# Mutations in a nanobody directed at Arabidopsis TCHQD

The target is the glutathione S-transferase TCHQD from Arabidopsis thaliana: MQLYHHPYSIDSQRVRLALEEKGIDYTSYHVNPITGKHMDPSFFRMNPNAKLPVFRNGSHIILDTIEIIEYLERIAEVSSGIEDATFNREVVEWMRKIREWESKLFTLAHIPDNRRLYVSKFLRMVVIARMAESPDLASAYHRKLREAYDTEDKLKDPGALRRSKDHLLRLLDEVETKLEGTTYLAGNEFSMADVMLIPVLARLSLLDLEEEYISSRKNLAEYWALVRRRPSYKKVIGRYFNGWRKYATLVKTWMFVRVRSLLRKY

The starting binder is a nanobody (VHH): QVQLQESGGGLVQPGGSLRLSCAASGFTFSSYAMSWVRQAPGEGREWVSSISGSGGSTYYADSVKGRFTIARDNVKNTLYLLMDSLKSDDTAVYYCARDWRYSGSYDEYFDYWGQGTQVTVSS

Co-folded model of the target and the binder:
Amino acid sequence: MQLYHHPYSIDSQRVRLALEEKGIDYTSYHVNPITGKHMDPSFFRMNPNAKLPVFRNGSHIILDTIEIIEYLERIAEVSSGIEDATFNREVVEWMRKIREWESKLFTLAHIPDNRRLYVSKFLRMVVIARMAESPDLASAYHRKLREAYDTEDKLKDPGALRRSKDHLLRLLDEVETKLEGTTYLAGNEFSMADVMLIPVLARLSLLDLEEEYISSRKNLAEYWALVRRRPSYKKVIGRYFNGWRKYATLVKTWMFVRVRSLLRKY
Amino acid sequence: QVQLQESGGGLVQPGGSLRLSCAASGFTFSSYAMSWVRQAPGEGREWVSSISGSGGSTYYADSVKGRFTIARDNVKNTLYLLMDSLKSDDTAVYYCARDWRYSGSYDEYFDYWGQGTQVTVSS
């Protein structure tokens, strides 16, 4: 089993948490989307949406996070011979609900404009170069270029940003209410609903937003402290959020982008 | 107020083709697996085919493999069943159903059903 992912991608973290909680071995391939490597033609042919993660088991390629998690549930059931009773309708409904919140727009709104625009320009130049190199993929690359411009337009729209924040607030309020009666999101046992939620909370922590969104909610704050003690969290997220790895990743990424931009080699 | 409305049924000769459609509303269509189920006169319901929310995974009953193709358009919120090489045994009322699972499967986890569309295969 192979996973193409990045340690700071929310959906990558979701799939990796699922793999770790189920004790499933996999081969990890890091793909940094800020460097444009997810746009390389060989990767793009496998994944024309250029999104992470990409899961592969033999000839099976699964691109959707929830489909990957449901596939992992079936594999775990087959190997153990026991159906996982914690993977039920409530869990799937929570996974679906948590997925609906758009994290990309929210994240980009909390990055300084000069850095965001510099990276956006770099990635557009990478896409243009790939269109020239691979004419058979030009239509799909052009679609990605349009998506980049659409995202930039949404970041100029205060209404779109407000709706993203309001959506997150409503989601966290529903979670707060649910955690009044249960230890974990879908009951008193850890489930794939928690796997979907934890990376959202980790993103808020990464953006220095814990006090506003998490600490203000008593049950959510207790939950956040609880789930960070899990071995899966420490391996998948906690390890990459310490200062040395976070700093090293930032330096390597900016050096790559800056050198490639100066050399005009995309 | 989940609504599913099938269309495209009719009378066709053996070996013919037909395309069924199911218009969906009242929910986020792309977030749900969808299925086709059929019921012949005097028979129980028989699962035909399923498709995941993204459309990336498809499943077929052995009786229809190679002849039927399930598809979805998540922009138009429409589910399709393309039926080729039709046989008299394919005569049934065809229902579209929403699965509460995301990935879809041959499991019977259907929570909402359409009214059905009649397919009749006769010479």
């Amino acid at each position: 089993m192979q996973l193409y992912h990045h340690p700071y991608s929310i959906d990558s973290q979701r799939v990796r948490l699922a793999l770790e909680e189920k004790g499933i071995d996999y081969t990890s391939y890091h793909v940094n989307p800020i460097t444009g490597k997810h746009m390389d033609p060989s990767f793009f042919r496998m994944n024309p949406n250029a999104k992470l993660p990409v899961f592969r088991n033999g000839s099976h390629i699964i691109l959707d996070t929830i489909e990957i998690i449901e596939y992992l549930e079936r594999i775990a059931e087959v190997s153990s011979g026991i159906e996982d009773a914690t993977f039920n309708r409530e869990v799937v409904e929570w996974m679906r609900k948590i997925r609906e919140w758009e994290s990309k727009l929210f994240t980009l709104a909390h990055i300084p404009d000069n850095r965001r625009l510099y990276v956006s320009k770099f990635l557009r130049m990478v896409v243009i170069a790939r269109m020239a190199e691979s004419p058979d993929l030009a239509s799909a690359y052009h679609r990605k270029l349009r998506e980049a411009y659409d995202t930039e337009d949404k970041l100029k729209d205060p209404g779109a940003l407000r709706r993203s924040k309001d959506h997150l607030l409503r989601l966290l309020d529903e979670v707060e209410t649910k955690l009044e009666g249960t230890t974990y999101l879908a009951g008193n046992e850890f489930s794939m609903a928690d796997v979907m939620l934890i990376p959202v909370l980790a993103r808020l922590s990464l953006l220095d937003l814990e006090e506003e969104y998490i600490s203000s909610r008593k049950n959510l704050a207790e939950y956040w402290a609880l789930v960070r003690r899990r071995p899966s969290y420490k391996k998948v997220i906690g390890r990459y959020f310490n200062g040395w790895r976070k700093y090293a990743t930032l330096v390597k990424t900016w050096m790559f982008v800056r050198v490639r931009s100066l050399l005009r080699k995309y | 107020q989940v609504q599913l409305q099938e269309s495209g049924g009719g009378l066709v000769q053996p070996g013919g083709s037909l395309r069924l459609s199911c218009a969906a509303s009242g929910f986020t269509f792309s977030s749900y697996a969808m299925s086709w189920v059929r019921q012949a006169p005097g028979e129980g319901r028989e699962w035909v085919s399923s498709i995941s929310g993204s459309g990336g995974s498809t499943y077929y009953a052995d009786s229809v493999k190679g002849r039927f193709t399930i598809a979805r358009d998540n922009v138009k919120n429409t589910l399709y069943l393309l039926m080729d090489s039709l046989k008299s045994d394919d005569t049934a009322v065809y229902y579209c159903a929403r699965d509460w699972r995301y990935s879809g499967s041959y499991d019977e986890y259907f929570d909402y059903w359409g009214q059905g569309t009649q397919v009749t295969v006769s010479s």

Numbering is sequential along each chain and follows no antibody scheme. The target site comprises a strand and loop (H60 to D64), a helix (I66 to E77), and a further loop and helix (F87 to E100). The binder's CDR1 lies against target R96, CDR2 meets target E67, and CDR3 spans both helices. All structures and effects described here come from computation, and none is measured experimentally.

## W100Y + D107K + E108P

Binder W100 in CDR3 rests against target N88, R89 and V92, and its backbone hydrogen-bonds to R96. Binder D107 and E108 make no consistent contact. The combination is predicted to be severely damaging. No reliable binding pose emerges, so the loss cannot be assigned to any one mutation. The starting sequence remains the working design.

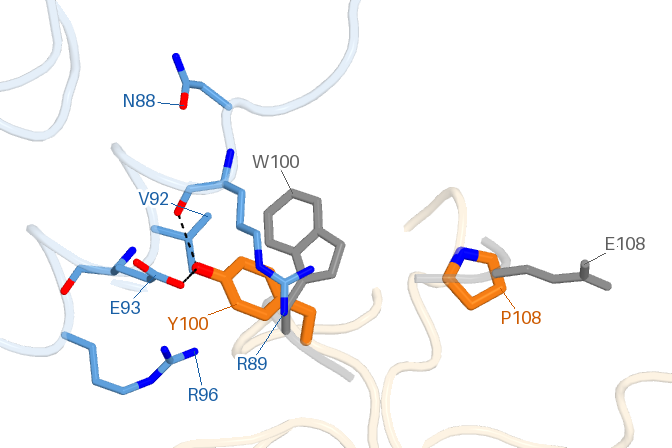
W100Y + E108P with target N88, R89, V92, E93 and R96, showing old side chains in gray, new ones in orange and target residues in blue. Only one of the repeated predictions is pictured each time, with dashes for its possible hydrogen bonds; the text counts only contacts that most of the models share.

## S52E + S105Y

Binder S52 in CDR2 hydrogen-bonds to target E67, while S105 in CDR3 only grazes target R74. This design is a far poorer predicted binder and is dropped. Its placement on the target is uncertain. Repulsion between the new glutamate and target E67 is a plausible cause, although the two mutations are not separated here.

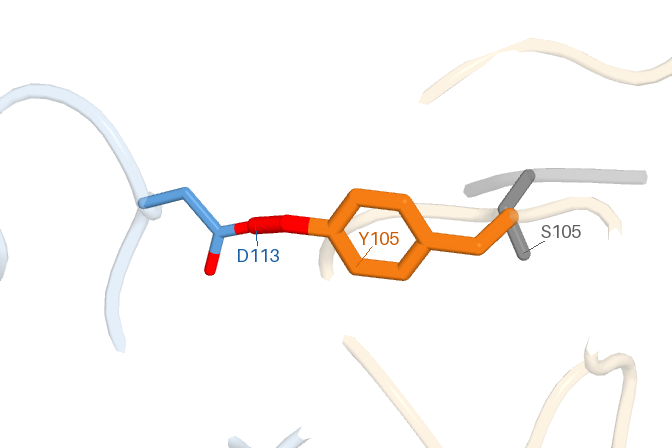
S105Y with target D113, with the old binder superimposed on the new pose.

## W100Y + G104P

The tryptophan lying against target N88, R89 and V92 becomes tyrosine, and proline replaces binder G104, whose backbone hydrogen-bonds to target R74. The pair is computed to be strongly unfavorable. No dependable complex is obtained. Proline may restrict the loop's shape, but the smaller ring at position 100 could also be responsible.

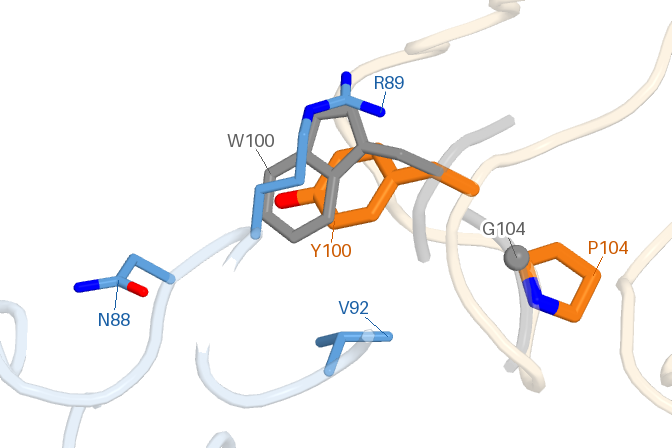
W100Y + G104P with target N88, R89 and V92.

## S31R + W100Y

Binder S31 in CDR1 touches target R96 and, like binder W100, hydrogen-bonds to it through the backbone. Mutating both is predicted to be highly deleterious. The binder again lacks a credible pose. An arginine beside target R96 could add charge repulsion to any cost of losing the tryptophan.

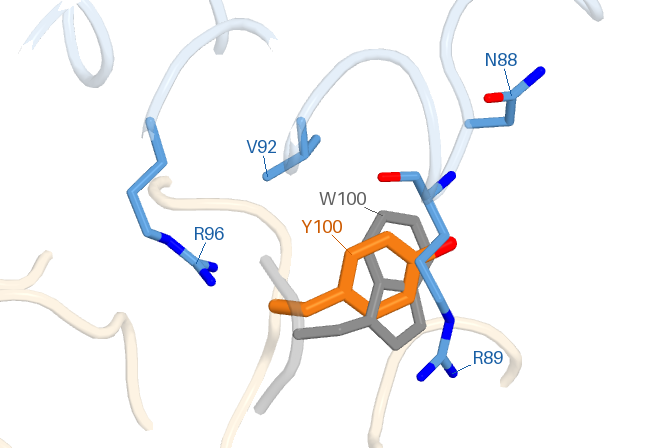
W100Y with target N88, R89, V92 and R96.

## G53S + W100Y

Binder G53 in CDR2 has no regular target partner, whereas W100 covers target N88, R89 and V92. The result is a much poorer predicted binder, with no trustworthy pose. W100Y now accompanies a large loss in four different combinations, which suggests that tyrosine cannot replace the broad indole surface. The working design is still the starting sequence.

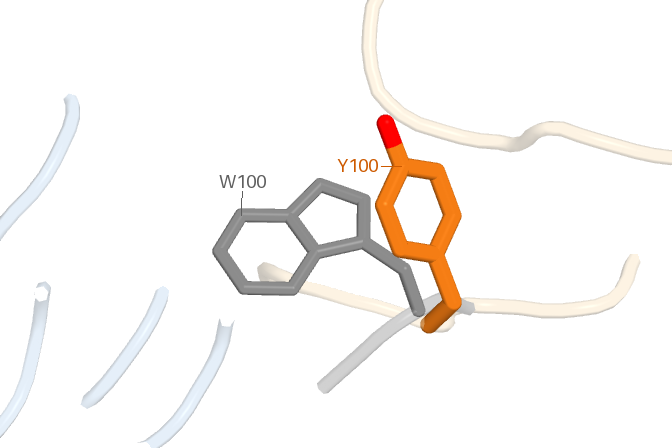
W100Y with the old binder superimposed on the new pose and no target residue near enough to draw.

## G56Y + S105Y + Y106W

Binder G56 in CDR2 brushes target E67. In CDR3, S105 brushes target R74, and Y106 has no stable contact. Together the mutations are predicted to be highly advantageous, and this becomes the working design.

Binder Y105 lies across target E67, E70, Y71 and R74, with hydrogen bonds to the E67 backbone and, through its own backbone, to R74. Binder W106 covers target E70, E73, R74 and F87 and hydrogen-bonds to E77. Binder Y56 only just reaches target L63. Binder R101 loses its salt bridge to target E70 but also escapes the like charge of R74.

The gain probably comes from the two CDR3 rings, since aromatic faces can bury the aliphatic stems of long charged side chains while their polar groups form hydrogen bonds. No mutation is isolated, but the presence of S105Y here points toward S52E as the cause of that pair's earlier loss.

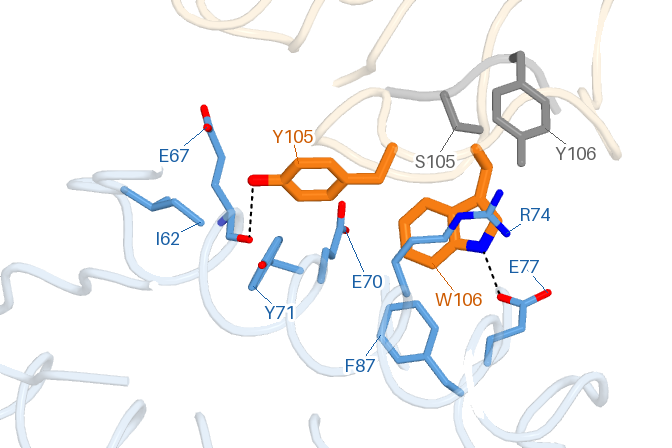
S105Y + Y106W with target I62, E67, E70, Y71, R74, E77 and F87.

## S57Q + Y109E

In the working design, binder S57 in CDR2 hydrogen-bonds to target E67, and Y109 in CDR3 makes marginal contact with target E83. The pair is computed to be unfavorable and is not kept.

Binder Q57 bonds instead to target H60 and the I61 backbone, and binder E109 forms a salt bridge with target R89. CDR2 gains further hydrogen bonds, but binder R101 loses contact with target F87, and binder Y102 with target E67 and R99. The new polar contacts may not repay the lost CDR3 packing.

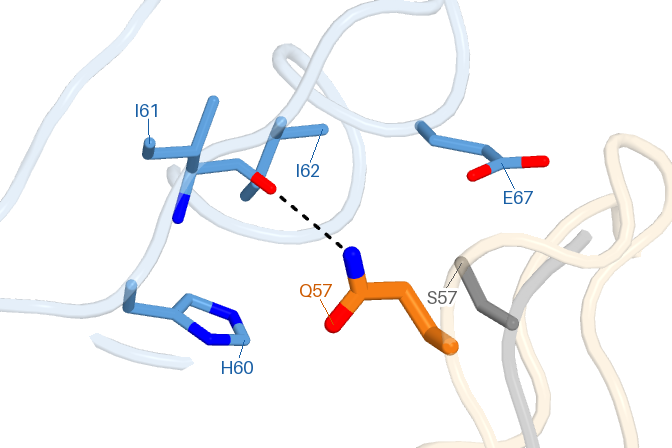
S57Q with target H60, I61, I62 and E67.

## Y109E

Binder Y109, at the edge of target E83, is now mutated alone. The change is predicted to be neutral, and the working design stands. Binder E109 sits near the like charge of target E83, with no salt bridge to R89, and some CDR3 contacts lapse. This suggests that the preceding loss involves S57Q, alone or in combination.

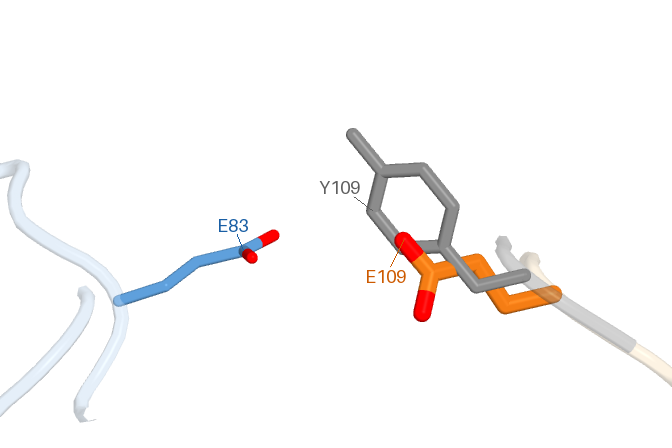
Y109E with target E83.

## S57T

Threonine adds a methyl group to binder S57, a hydrogen-bond partner of target E67. This design is a poorer predicted binder and is set aside. The hydrogen bond survives, but binder Y102 and S103 lose packing against target R99 and E67, respectively. The branched side chain may shift how the loops sit.

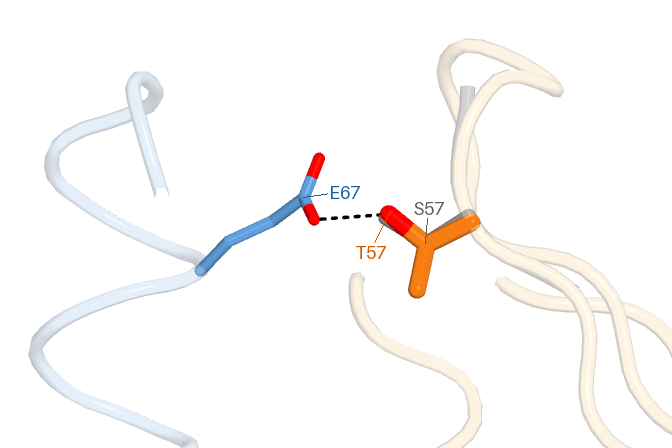
S57T with target E67.

## Y56G + W100Y + Y105S

Binder Y56, which skims target L63, and Y105, which spans target E67 to R74, revert to their starting residues. Tyrosine replaces W100, now against target F87, N88, R89 and V92. The set is predicted to be severely deleterious and is discarded. No reliable pose remains, plausibly because aromatic contact is reduced on both helices. Retaining binder W106 is not enough to compensate.

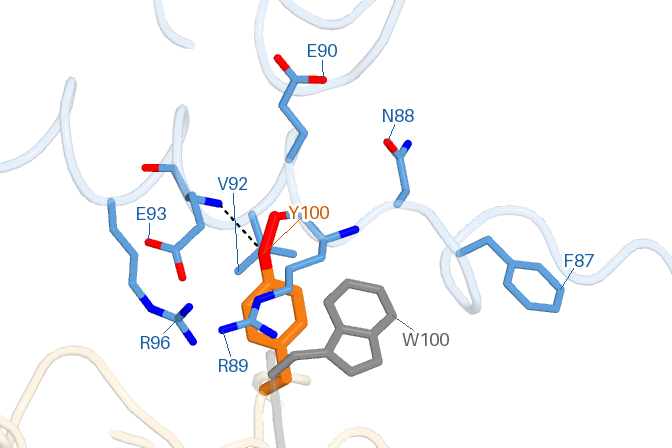
W100Y with target F87, N88, R89, E90, V92, E93 and R96.

## T28K + G53S + S57Q + Y109E

Binder T28 in CDR1 and G53 have no persistent contacts, S57 bonds to target E67, and Y109 grazes target E83. The combination is predicted to be slightly beneficial and becomes the working design.

Binder S53 hydrogen-bonds to target E67 through both side chain and backbone, and the binder S54 backbone joins in. Binder Q57 bonds to the target I61 backbone, K28 just reaches target E100, and E109 has no regular partner. Binder Y102 shifts from target E67 and R99 toward V92 and R96. As S57Q + Y109E is unfavorable by itself, S53 may compensate by taking over the bond to E67, though a contribution from K28 cannot be excluded.

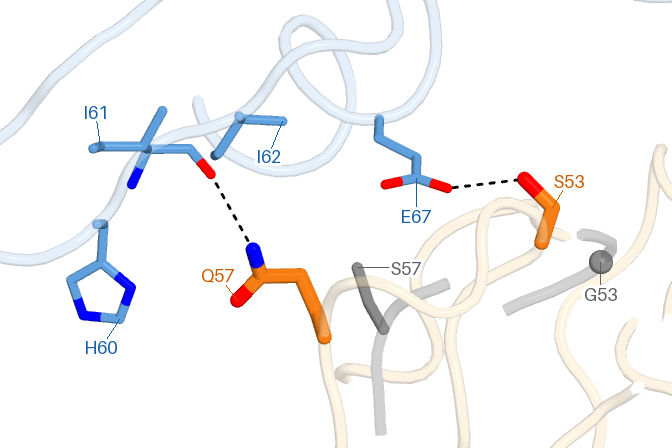
S57Q + G53S with target H60, I61, I62 and E67.

## Y56G + D107K + Y112S

Binder Y56 now rests on target L63, while D107 and Y112 in CDR3 make no lasting contact. The mutations are computed to be slightly favorable and are carried into the working design. None of the new residues engages the target consistently, so the contacts do not explain the gain. The tyrosine at position 56 appears dispensable.

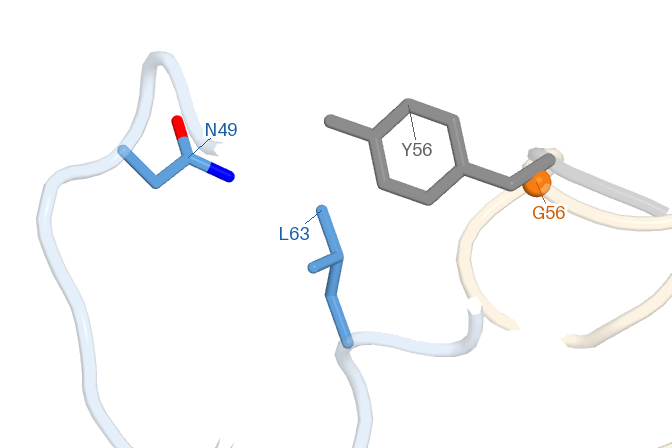
Y56G with target N49 and L63.

## R101N + Y102W

In CDR3, binder R101 lies against target E70. Binder Y102 contacts target I66, V92 and R96, hydrogen-bonding to R96 and, through its backbone, to E70. Replacing both is predicted to be very damaging, and the working design is unchanged.

Binder N101 makes only glancing contacts. Binder W102 reaches target R99 but loses V92 and the bond to R96. Binder Y105 and W106 also lose packing against target Y71 and E70, respectively. Either the shorter residue at 101 or the bulkier ring at 102 could be displacing the loop.

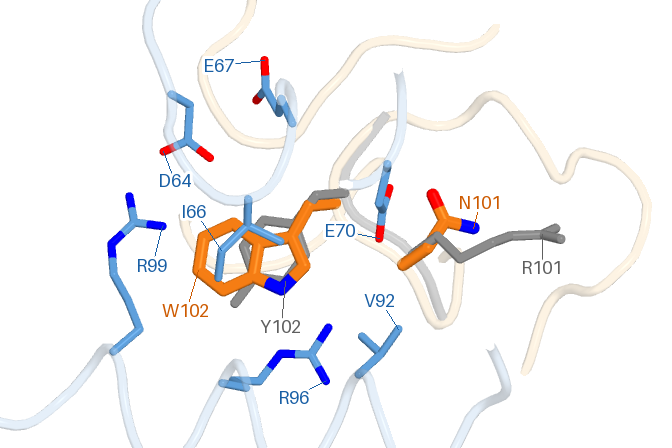
R101N + Y102W with target D64, I66, E67, E70, V92, R96 and R99.

## S35N + G104N + E108P

Binder S35 in CDR1, and G104 and E108 in CDR3, have no stable target contacts in the working design. The mutations are predicted to be tolerated, with no clear gain, and are not adopted. The new residues also stay off the interface, which probably accounts for the small effect. Elsewhere, binder Y105 gains hydrogen bonds to target H60 and R74, while binder Y102 loses its bond to target R96.

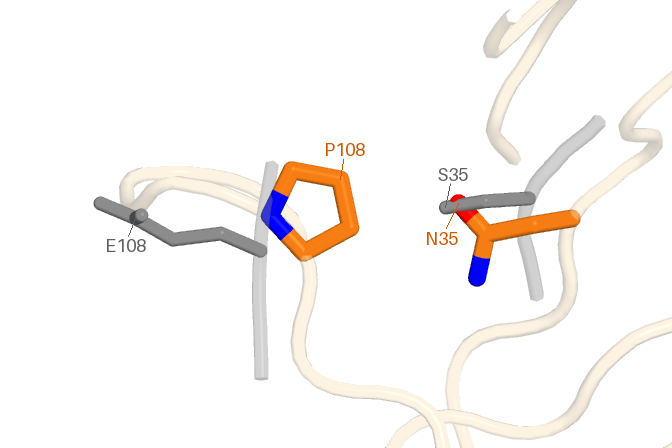
S35N + E108P, with no target residue near enough to draw.

## Y102F

This mutation removes the hydroxyl from binder Y102, which sits against target I66 and V92 and hydrogen-bonds to R96. The effect is computed to be neutral, and tyrosine is retained. Binder F102 preserves the packing and the backbone bond to target E70 and adds contact with R99, while binder W106 loses its bond to target E77. The ring therefore seems to matter more than the hydroxyl.

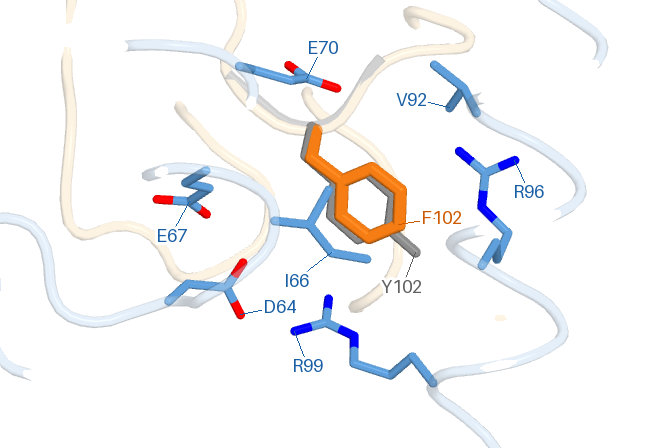
Y102F with target D64, I66, E67, E70, V92, R96 and R99.

## Final design and predicted preferences

The best design overall carries T28K + G53S + S57Q + S105Y + Y106W + D107K + Y109E + Y112S. It is a far better predicted binder than the start, and its interface is modelled with confidence.

Its sequence is: QVQLQESGGGLVQPGGSLRLSCAASGFKFSSYAMSWVRQAPGEGREWVSSISSSGGQTYYADSVKGRFTIARDNVKNTLYLLMDSLKSDDTAVYYCARDWRYSGYWKEEFDSWGQGTQVTVSS

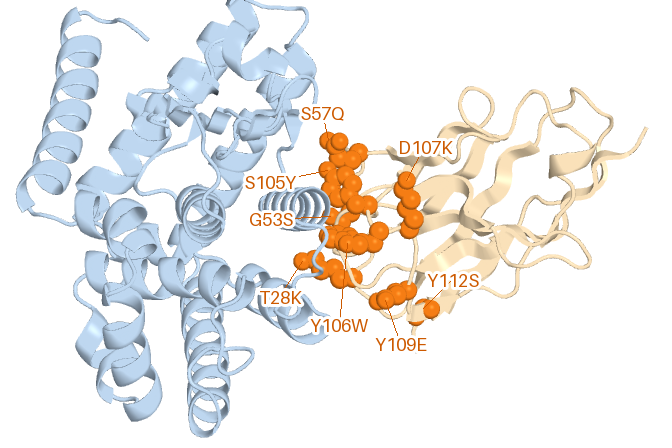
The final complex, with the target in pale blue, the binder in pale orange and side chains that differ from the start as orange spheres.

The predictions favor an aromatic CDR3 spread over both target helices. Binder Y105 and W106, introduced in the design with the largest gain, cover the target surface around E70, Y71, R74 and F87. Tryptophan is preferred at binder position 100, against target N88, R89 and V92, and either tyrosine or phenylalanine suits position 102, against target I66, V92 and R96. Around these rings, small hydrogen-bonding residues are favored: binder serines 52 to 54 surround target E67, and S103 bonds to target E70. Binder S31 and Y32 rest against target R96.

The predictions argue against W100Y, R101N + Y102W, and like charges beside target E67 or R96, although each is seen only in combined mutations. Binder position 57 depends on context: threonine is disfavored where tried, and glutamine is accepted only in designs that also carry K28 and S53. Binder positions 56 and 107 to 109 appear more permissive.